# A nanobody against the Blautia LexA repressor

A tyrosine near the end of the target sequence, from the Blautia LexA repressor, anchored the starting nanobody's framework and the edge of its CDR2. The binding effects described here were model predictions, as were the structures, and experiments might show otherwise.

Target: MKTEPTKRQMDVYNFIVAYITKNMYSPSVRDICKAIGINSTSAVWVHLEALKRWGLIDYQPAQTRSIVLKGYKLVKE

Starting nanobody: QVQLQESGGGLVQPGGSLRLSCAASGTSFGSLPTGWYRQAPGKERELVASIYSEPMKLYAESVEGRFTISRDNVKNTLYLQMNSLKPEDTAMYYCRDHIYYSWGQGTQVTVSS

Structure prediction before any mutation:
């Protein structure tokens, strides 16, 4: 039984945190691919879904740059 | 150096409203991400709201529905409309530019009866 995210999941999460902290907006899936060295966007989506299940992020699959850290909401105005 | 000037803070009662302004010179908010941060005594500075790209805005859950971020590109000014203020909103509020990551002097918001 897993009690914490995998090392790979944490690598993705830490990149997202650093990116948002620096840029004030979400990375794209392509940005994550490049940063983590993952050649497949589908592999990144698997990691994002896992992080969502852990309660660390939320995102909207149909929108680019829609990843938000827990404690924040992305609002269309 | 980029200059940011926050204004509009003050002392208000719980349930009150304030509108913060951040005037920028030396840089343009334009289409770039911009945002408001706050720092309460003894706490770390936290992101309160940001403009990602129109129409997408980001809000801390604690302020979503009460605060509204907006930008006037003609005046090169970022705003934060704060409604239904609570004692926990008491903090020094800062705007931040995306290019130089500069901070202004801040404007104090105090919510107390």
């Amino acid at each position: 039984m897993k009690t914490e995210p995998t090392k790979r999941q944490m690598d993705v999460y830490n990149f997202i945190v650093a990116y948002i902290t620096k840029n004030m907006y979400s990375p794209s899936v392509r940005d994550i691919c490049k940063a983590i060295g993952i050649n497949s966007t589908s592999a990144v989506w698997v990691h994002l879904e896992a992080l969502k299940r852990w309660g660390l992020i939320d995102y909207q699959p149909a929108q680019t740059r829609s990843i938000v850290l827990k404690g924040y909401k992305l609002v269309k105005e | 150096q980029v200059q940011l000037q926050e204004s509009g803070g003050g002392l208000v009662q719980p349930g009150g409203s304030l509108r913060l302004s951040c005037a920028a010179s030396g840089t343009s908010f334009g289409s770039l991400p911009t945002g408001w941060y706050r720092q309460a005594p003894g706490k770390e500075r936290e992101l309160v709201a940001s403009i990602y790209s129109e129409p997408m805005k980001l809000y801390a859950e604690s302020v979503e529905g009460r605060f509204t971020i907006s930008r006037d590109n003609v005046k090169n000014t970022l705003y934060l409309q704060m409604n239904s203020l609570k004692p926990e909103d008491t903090a020094m509020y800062y705007c931040r530019d995306h290019i130089y990551y500069s901070w202004g002097q801040g404007t104090q918001v105090t919510v107390s009866s």

Numbering runs sequentially along each chain, with no antibody scheme. That tyrosine, target Tyr72, initially touched binder Leu47, Leu58, Ala60 and Glu61. Binder Lys57 and Tyr59 paired backbones with the target strand at Val75 and Lys73, while binder Tyr101 reached helical Lys22.

## Met56 to Gly and Lys57 to Thr

With Met56 to Gly and Lys57 to Thr in CDR2, the binder appeared to bind more tightly in the model. Position 56 gave up packing against target Leu74 and Lys76, while 57 lost its salt bridge to Glu77 but kept its backbone bond to Val75. The pose shifted, bringing binder Ser50 and Tyr52 onto target Thr21, which may have outweighed those losses. The pair became the working design.

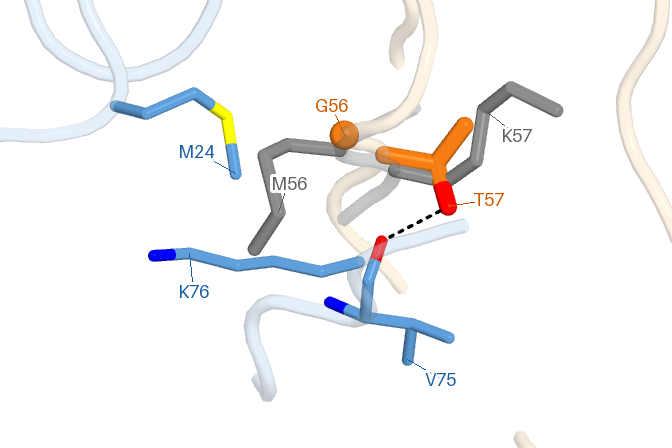
Met56 to Gly and Lys57 to Thr near target Met24, Val75 and Lys76, with old side chains gray, new ones orange and target residues blue. These views use one predicted model apiece and draw its polar contacts as dashes; the text follows the consensus of the predictions, so the two can differ.

## Tyr59 to Phe

Introducing Tyr59 to Phe in CDR2 brought no real shift in predicted binding. Either ring lay against target Val75, with the backbone bonded to Lys73, so the hydroxyl seemed dispensable. Tyr59 stayed.

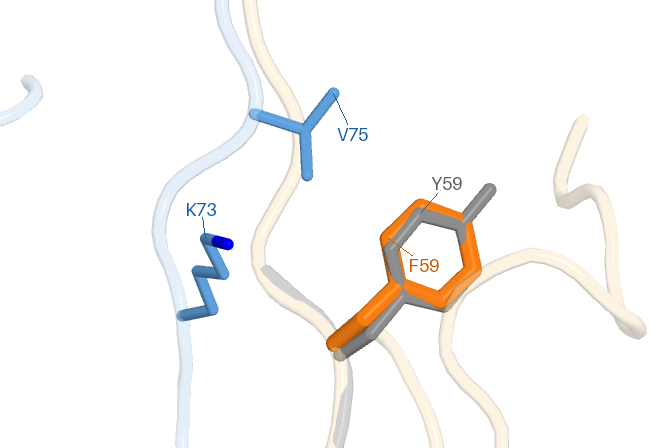
Tyr59 to Phe beside target Lys73 and Val75.

## Leu58 to Trp

With Leu58 to Trp in CDR2, the binder was expected to bind far less tightly. Leucine had nestled among target Leu69, Tyr72 and Leu74, whereas the mutant could not be placed reliably. The indole was probably too bulky for this hydrophobic patch.

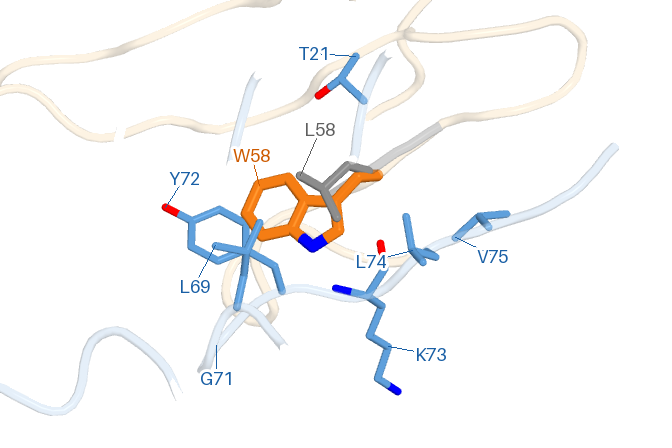
Leu58 to Trp, overlaid on the earlier pose near target Leu69, Tyr72 and Leu74.

## Ile51 to Gly, Tyr52 to Phe and Leu58 to Arg

Ile51 to Gly, Tyr52 to Phe and Leu58 to Arg were tried together in CDR2, and modelled binding dropped sharply. Ile51 had only grazed target Thr21, and Tyr52 had rested on Thr21 and Lys22. No dependable pose emerged. A charge in Leu58's hydrophobic patch was a plausible cause, though the mutations were not separated.

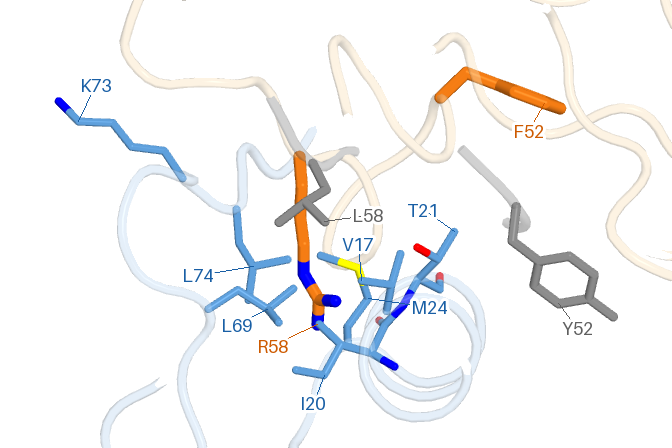
Leu58 to Arg and Tyr52 to Phe, overlaid on the earlier pose near target Thr21, Leu69 and Leu74.

## His98 to Phe

Against the working design, His98 to Phe in CDR3 was predicted to be much stronger. Histidine had touched only target Ala18, while phenylalanine covered Val17, Ala18 and Thr21. A nonpolar ring likely suited the methyl groups on this helix face. Binder Glu64 also gained a salt bridge to target Lys73, although Leu58 slipped off Leu69. Phe98 was carried forward.

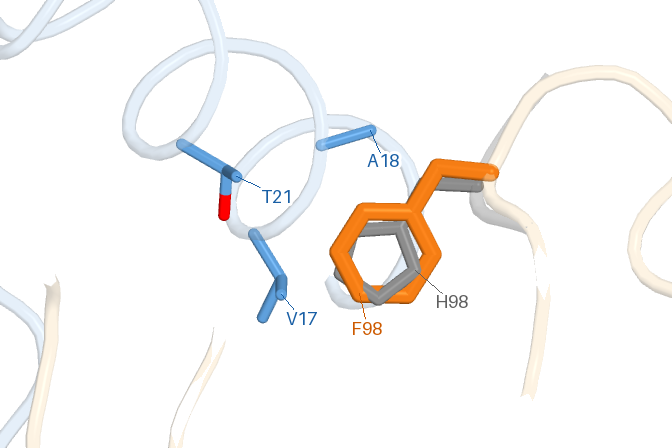
His98 to Phe against target Val17, Ala18 and Thr21.

## Pro55 to Gly

In silico, Pro55 to Gly in CDR2 lowered affinity. Proline had brushed target Glu77, whereas glycine drifted toward Thr21, Lys22 and Met24. Binder Ser50 and Phe98 both lost their packing against Thr21, suggesting that in this background the looser loop unsettled the helix contacts.

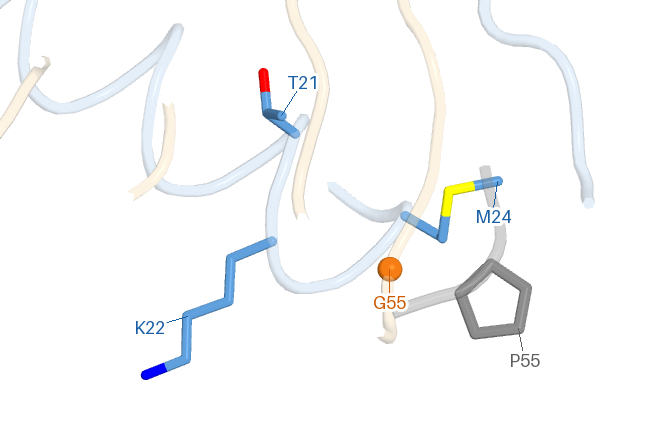
Pro55 to Gly near target Thr21, Lys22 and Met24.

## Ser50 to Ile, Gly56 to Thr and Phe98 to Ser

With Ser50 to Ile, Gly56 to Thr and Phe98 to Ser, the modelled binder appeared to bind far less tightly. Its pose was uncertain. The mutations removed the hydroxyl bonded to target Thr21, added bulk near Met24 and took the ring off the helix, and any of these could have contributed.

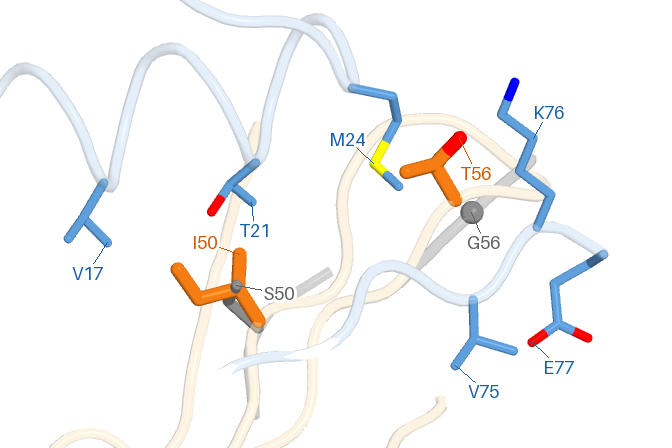
Gly56 to Thr and Ser50 to Ile, overlaid on the earlier pose near target Thr21, Met24 and Val75.

## Ser50 to Asp

Introducing Ser50 to Asp alone in CDR2 produced a steep decline in predicted binding. Serine had fitted against target Thr21 and hydrogen-bonded to it, while aspartate left no trustworthy pose. This spot probably could not accommodate a larger, charged group.

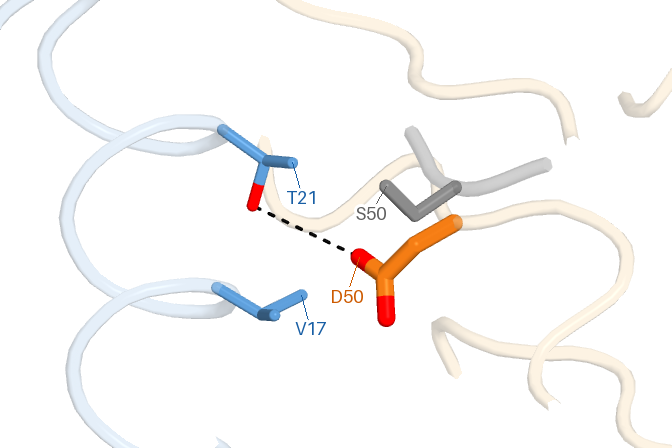
Ser50 to Asp near target Val17 and Thr21.

## Tyr52 to His and Gly56 to Ser

With Tyr52 to His and Gly56 to Ser, the binder was expected to bind much less tightly. Histidine kept target Thr21 but traded Lys22 for Met24, which serine also touched. Binder Phe98 lost target Val17 as Leu47 gained it. The binder may have settled less favorably on the helix, through either mutation or both.

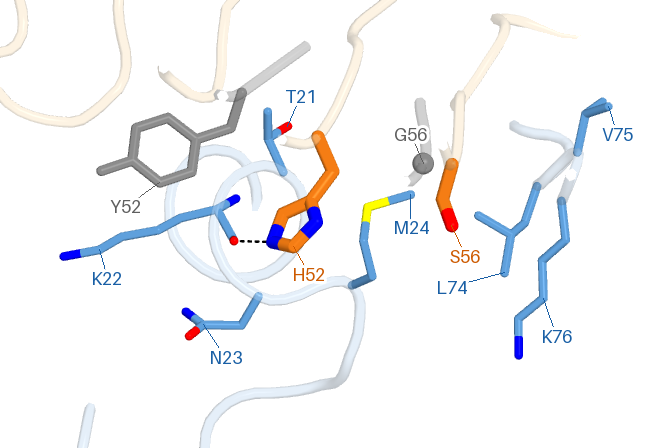
Tyr52 to His and Gly56 to Ser near target Thr21, Lys22 and Met24.

## Tyr101 to Gly

When Tyr101 to Gly was tried in CDR3, binding fell, per the model. Tyrosine had skimmed target Asn14, Phe15 and Ala18, and glycine made no lasting contact. Such light contacts hardly explained the loss, so added loop flexibility may have mattered.

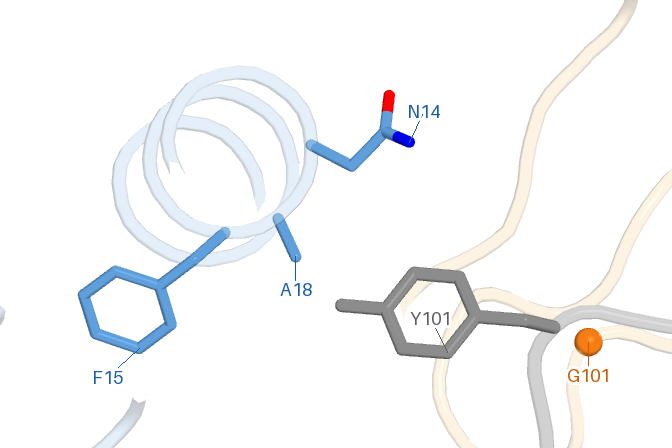
Tyr101 to Gly near target Asn14, Phe15 and Ala18.

## Gly56 to Asn

Compared with the working design, Gly56 to Asn was computed to be far weaker. Glycine had sat lightly between target Met24 and residues Val75 to Glu77. Asparagine leaned on Met24 and bonded to the Lys22 backbone, but binder Phe98 lost Thr21. The new bond apparently came at the expense of the fit elsewhere.

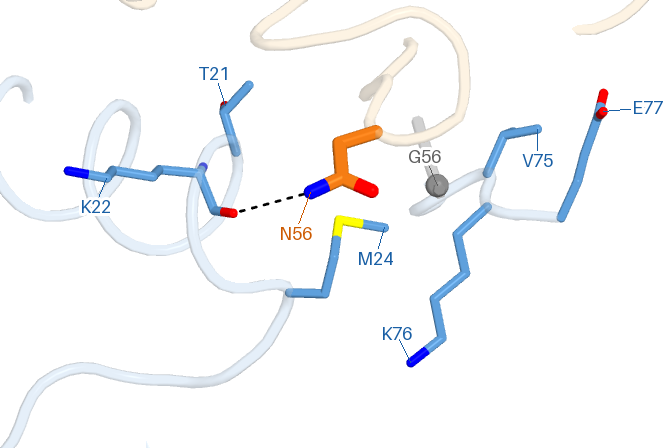
Gly56 to Asn among target Lys22, Met24 and Val75.

## Gly56 to Arg

In silico, Gly56 to Arg reduced affinity, though less severely. Like asparagine, arginine reached target Met24 and the Lys22 backbone, and binder Phe98 again left Thr21. The repetition suggested that engaging Lys22 from here displaced the ring.

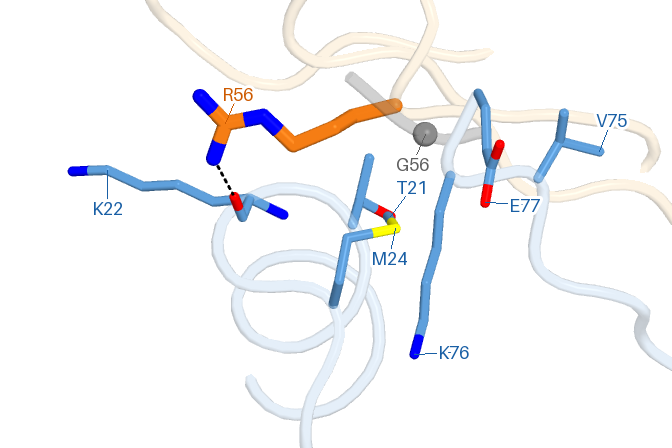
Gly56 to Arg among target Lys22, Met24 and Val75.

## Pro55 to Ala and Arg96 to Leu

With Pro55 to Ala and Arg96 to Leu, the binder appeared about as tight in the model. Alanine turned a glancing contact with target Glu77 into a backbone hydrogen bond, while CDR3 position 96 lost its faint touch on Asn14. The effects were either small or offsetting, and neither mutation was kept.

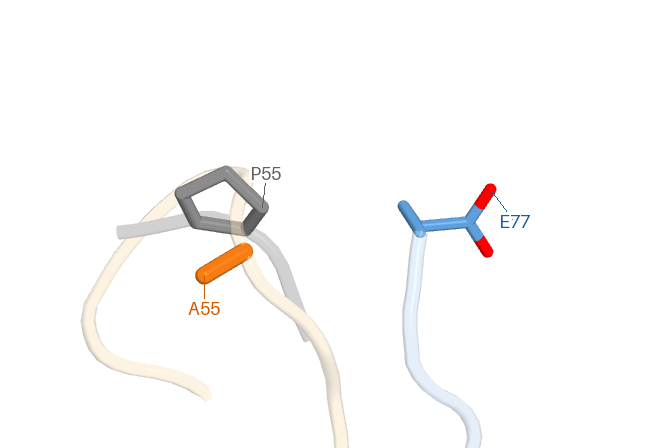
Pro55 to Ala beside target Glu77.

## Thr57 to Ser

Introducing Thr57 to Ser improved predicted binding. Both residues made the same backbone bond to target Val75, so the contacts did not explain the gain. Shedding a methyl group may have eased the strand pairing. Ser57 joined the working design.

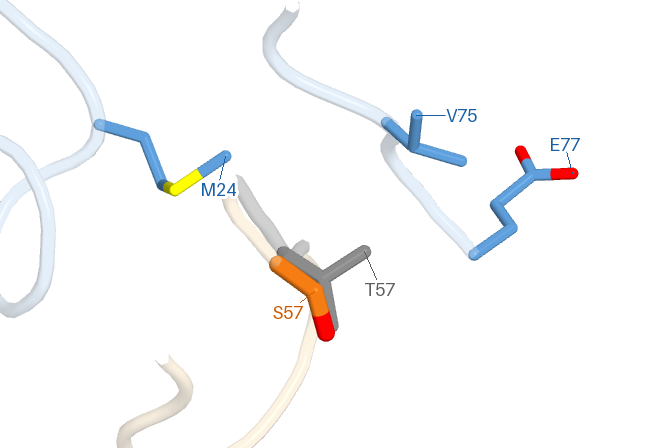
Thr57 to Ser near target Met24, Val75 and Glu77.

## Gly56 to Asp and Tyr101 to Glu

With Gly56 to Asp and Tyr101 to Glu, the binder was expected to bind about as tightly. Aspartate touched target Met24 and Lys76 and bonded to the Glu77 backbone, which binder Pro55 released. Glutamate lost tyrosine's contact with Asn14. An acid near Lys76 might have offset that loss, but the pair was not adopted.

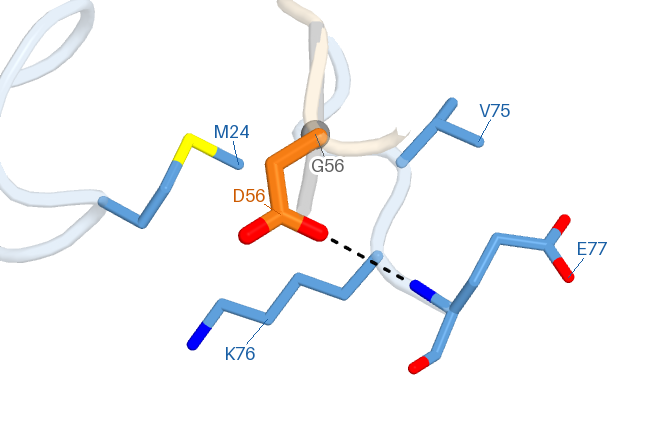
Gly56 to Asp among target Met24, Lys76 and Glu77.

## Tyr59 to Phe, Arg96 to Leu and Tyr101 to Thr

Tyr59 to Phe, Arg96 to Leu and Tyr101 to Thr were combined, and modelled binding dropped steeply. Phe59 preserved the strand contacts, but Leu96 left target Asn14 and Thr101 scarcely reached it. Binder Phe98 lost Thr21, and Pro55 lost its Glu77 bond. The first two mutations had appeared in neutral designs, which cast suspicion on Thr101 or the combination.

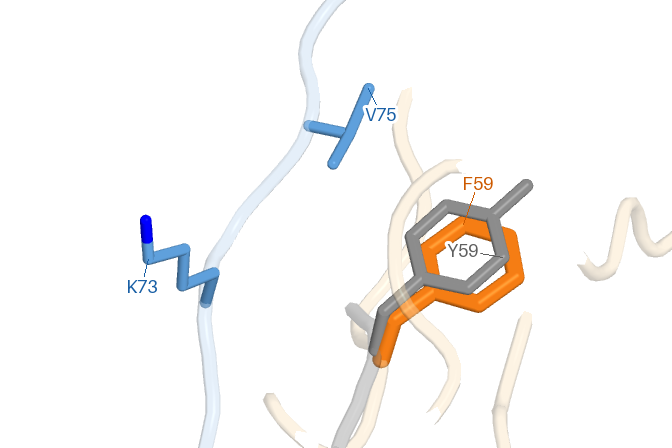
Tyr59 to Phe beside target Lys73 and Val75.

## Thr34 to Met, Pro55 to Gly and Ser57 to Ala

Relative to the working design, Thr34 to Met, Pro55 to Gly and Ser57 to Ala were together predicted to be stronger. CDR1 position 34 still only grazed target Thr21, and positions 55 and 57 kept their backbone bonds to Glu77 and Val75. Binder Leu58 regained Leu69, perhaps reflecting a better seating. No single mutation could be credited, and Gly55 had been unfavorable alone, so context seemed to matter. All three were kept.

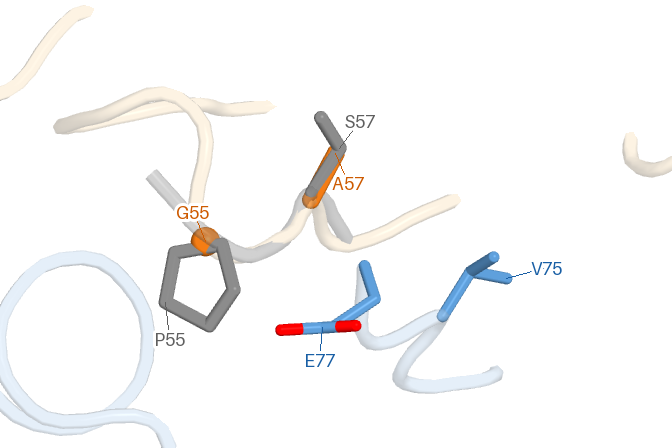
Ser57 to Ala and Pro55 to Gly beside target Val75 and Glu77.

## What the predictions favored

That last design was the best overall, with a confidently modelled interface and far stronger predicted binding than the start. It carried Met34, Gly55, Gly56, Ala57 and Phe98.

Final nanobody: QVQLQESGGGLVQPGGSLRLSCAASGTSFGSLPMGWYRQAPGKERELVASIYSEGGALYAESVEGRFTISRDNVKNTLYLQMNSLKPEDTAMYYCRDFIYYSWGQGTQVTVSS

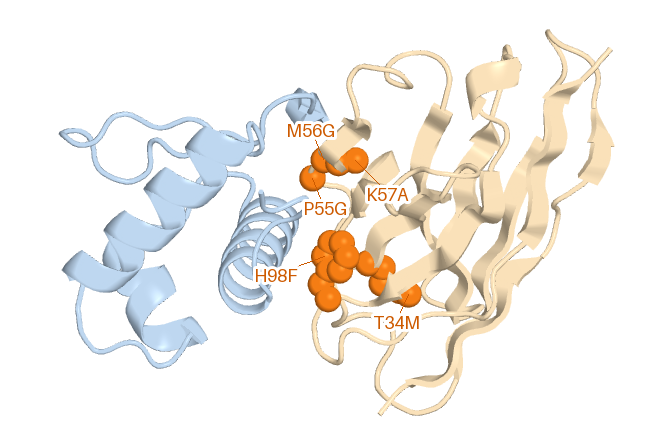
The whole final complex, with the target pale blue, the binder pale orange and side chains that differ from the start as orange spheres.

Along the target's Gly71 to Glu77 stretch, the predictions favored backbone pairing through binder positions 55, 57, 59 and 61, with a small residue at 57 and an aromatic ring at 59. Leucine at 58 suited target Leu69, Tyr72 and Leu74, while Leu47 and Ala60, never varied, also held Tyr72.

On the helix, they favored nonpolar Phe98 over target Val17, Ala18 and Thr21, small neutral Ser50 bonded to Thr21, and Tyr52 alongside. Tyr101 near Asn14 and glycine at 56 were the safest choices, although a paired swap to acids was tolerated.

They disfavored bulk or charge at 50 and 58, glycine at 101, and side chains at 56 that reached for target Lys22. New hydrogen bonds did not compensate in designs where Phe98 slipped off Thr21.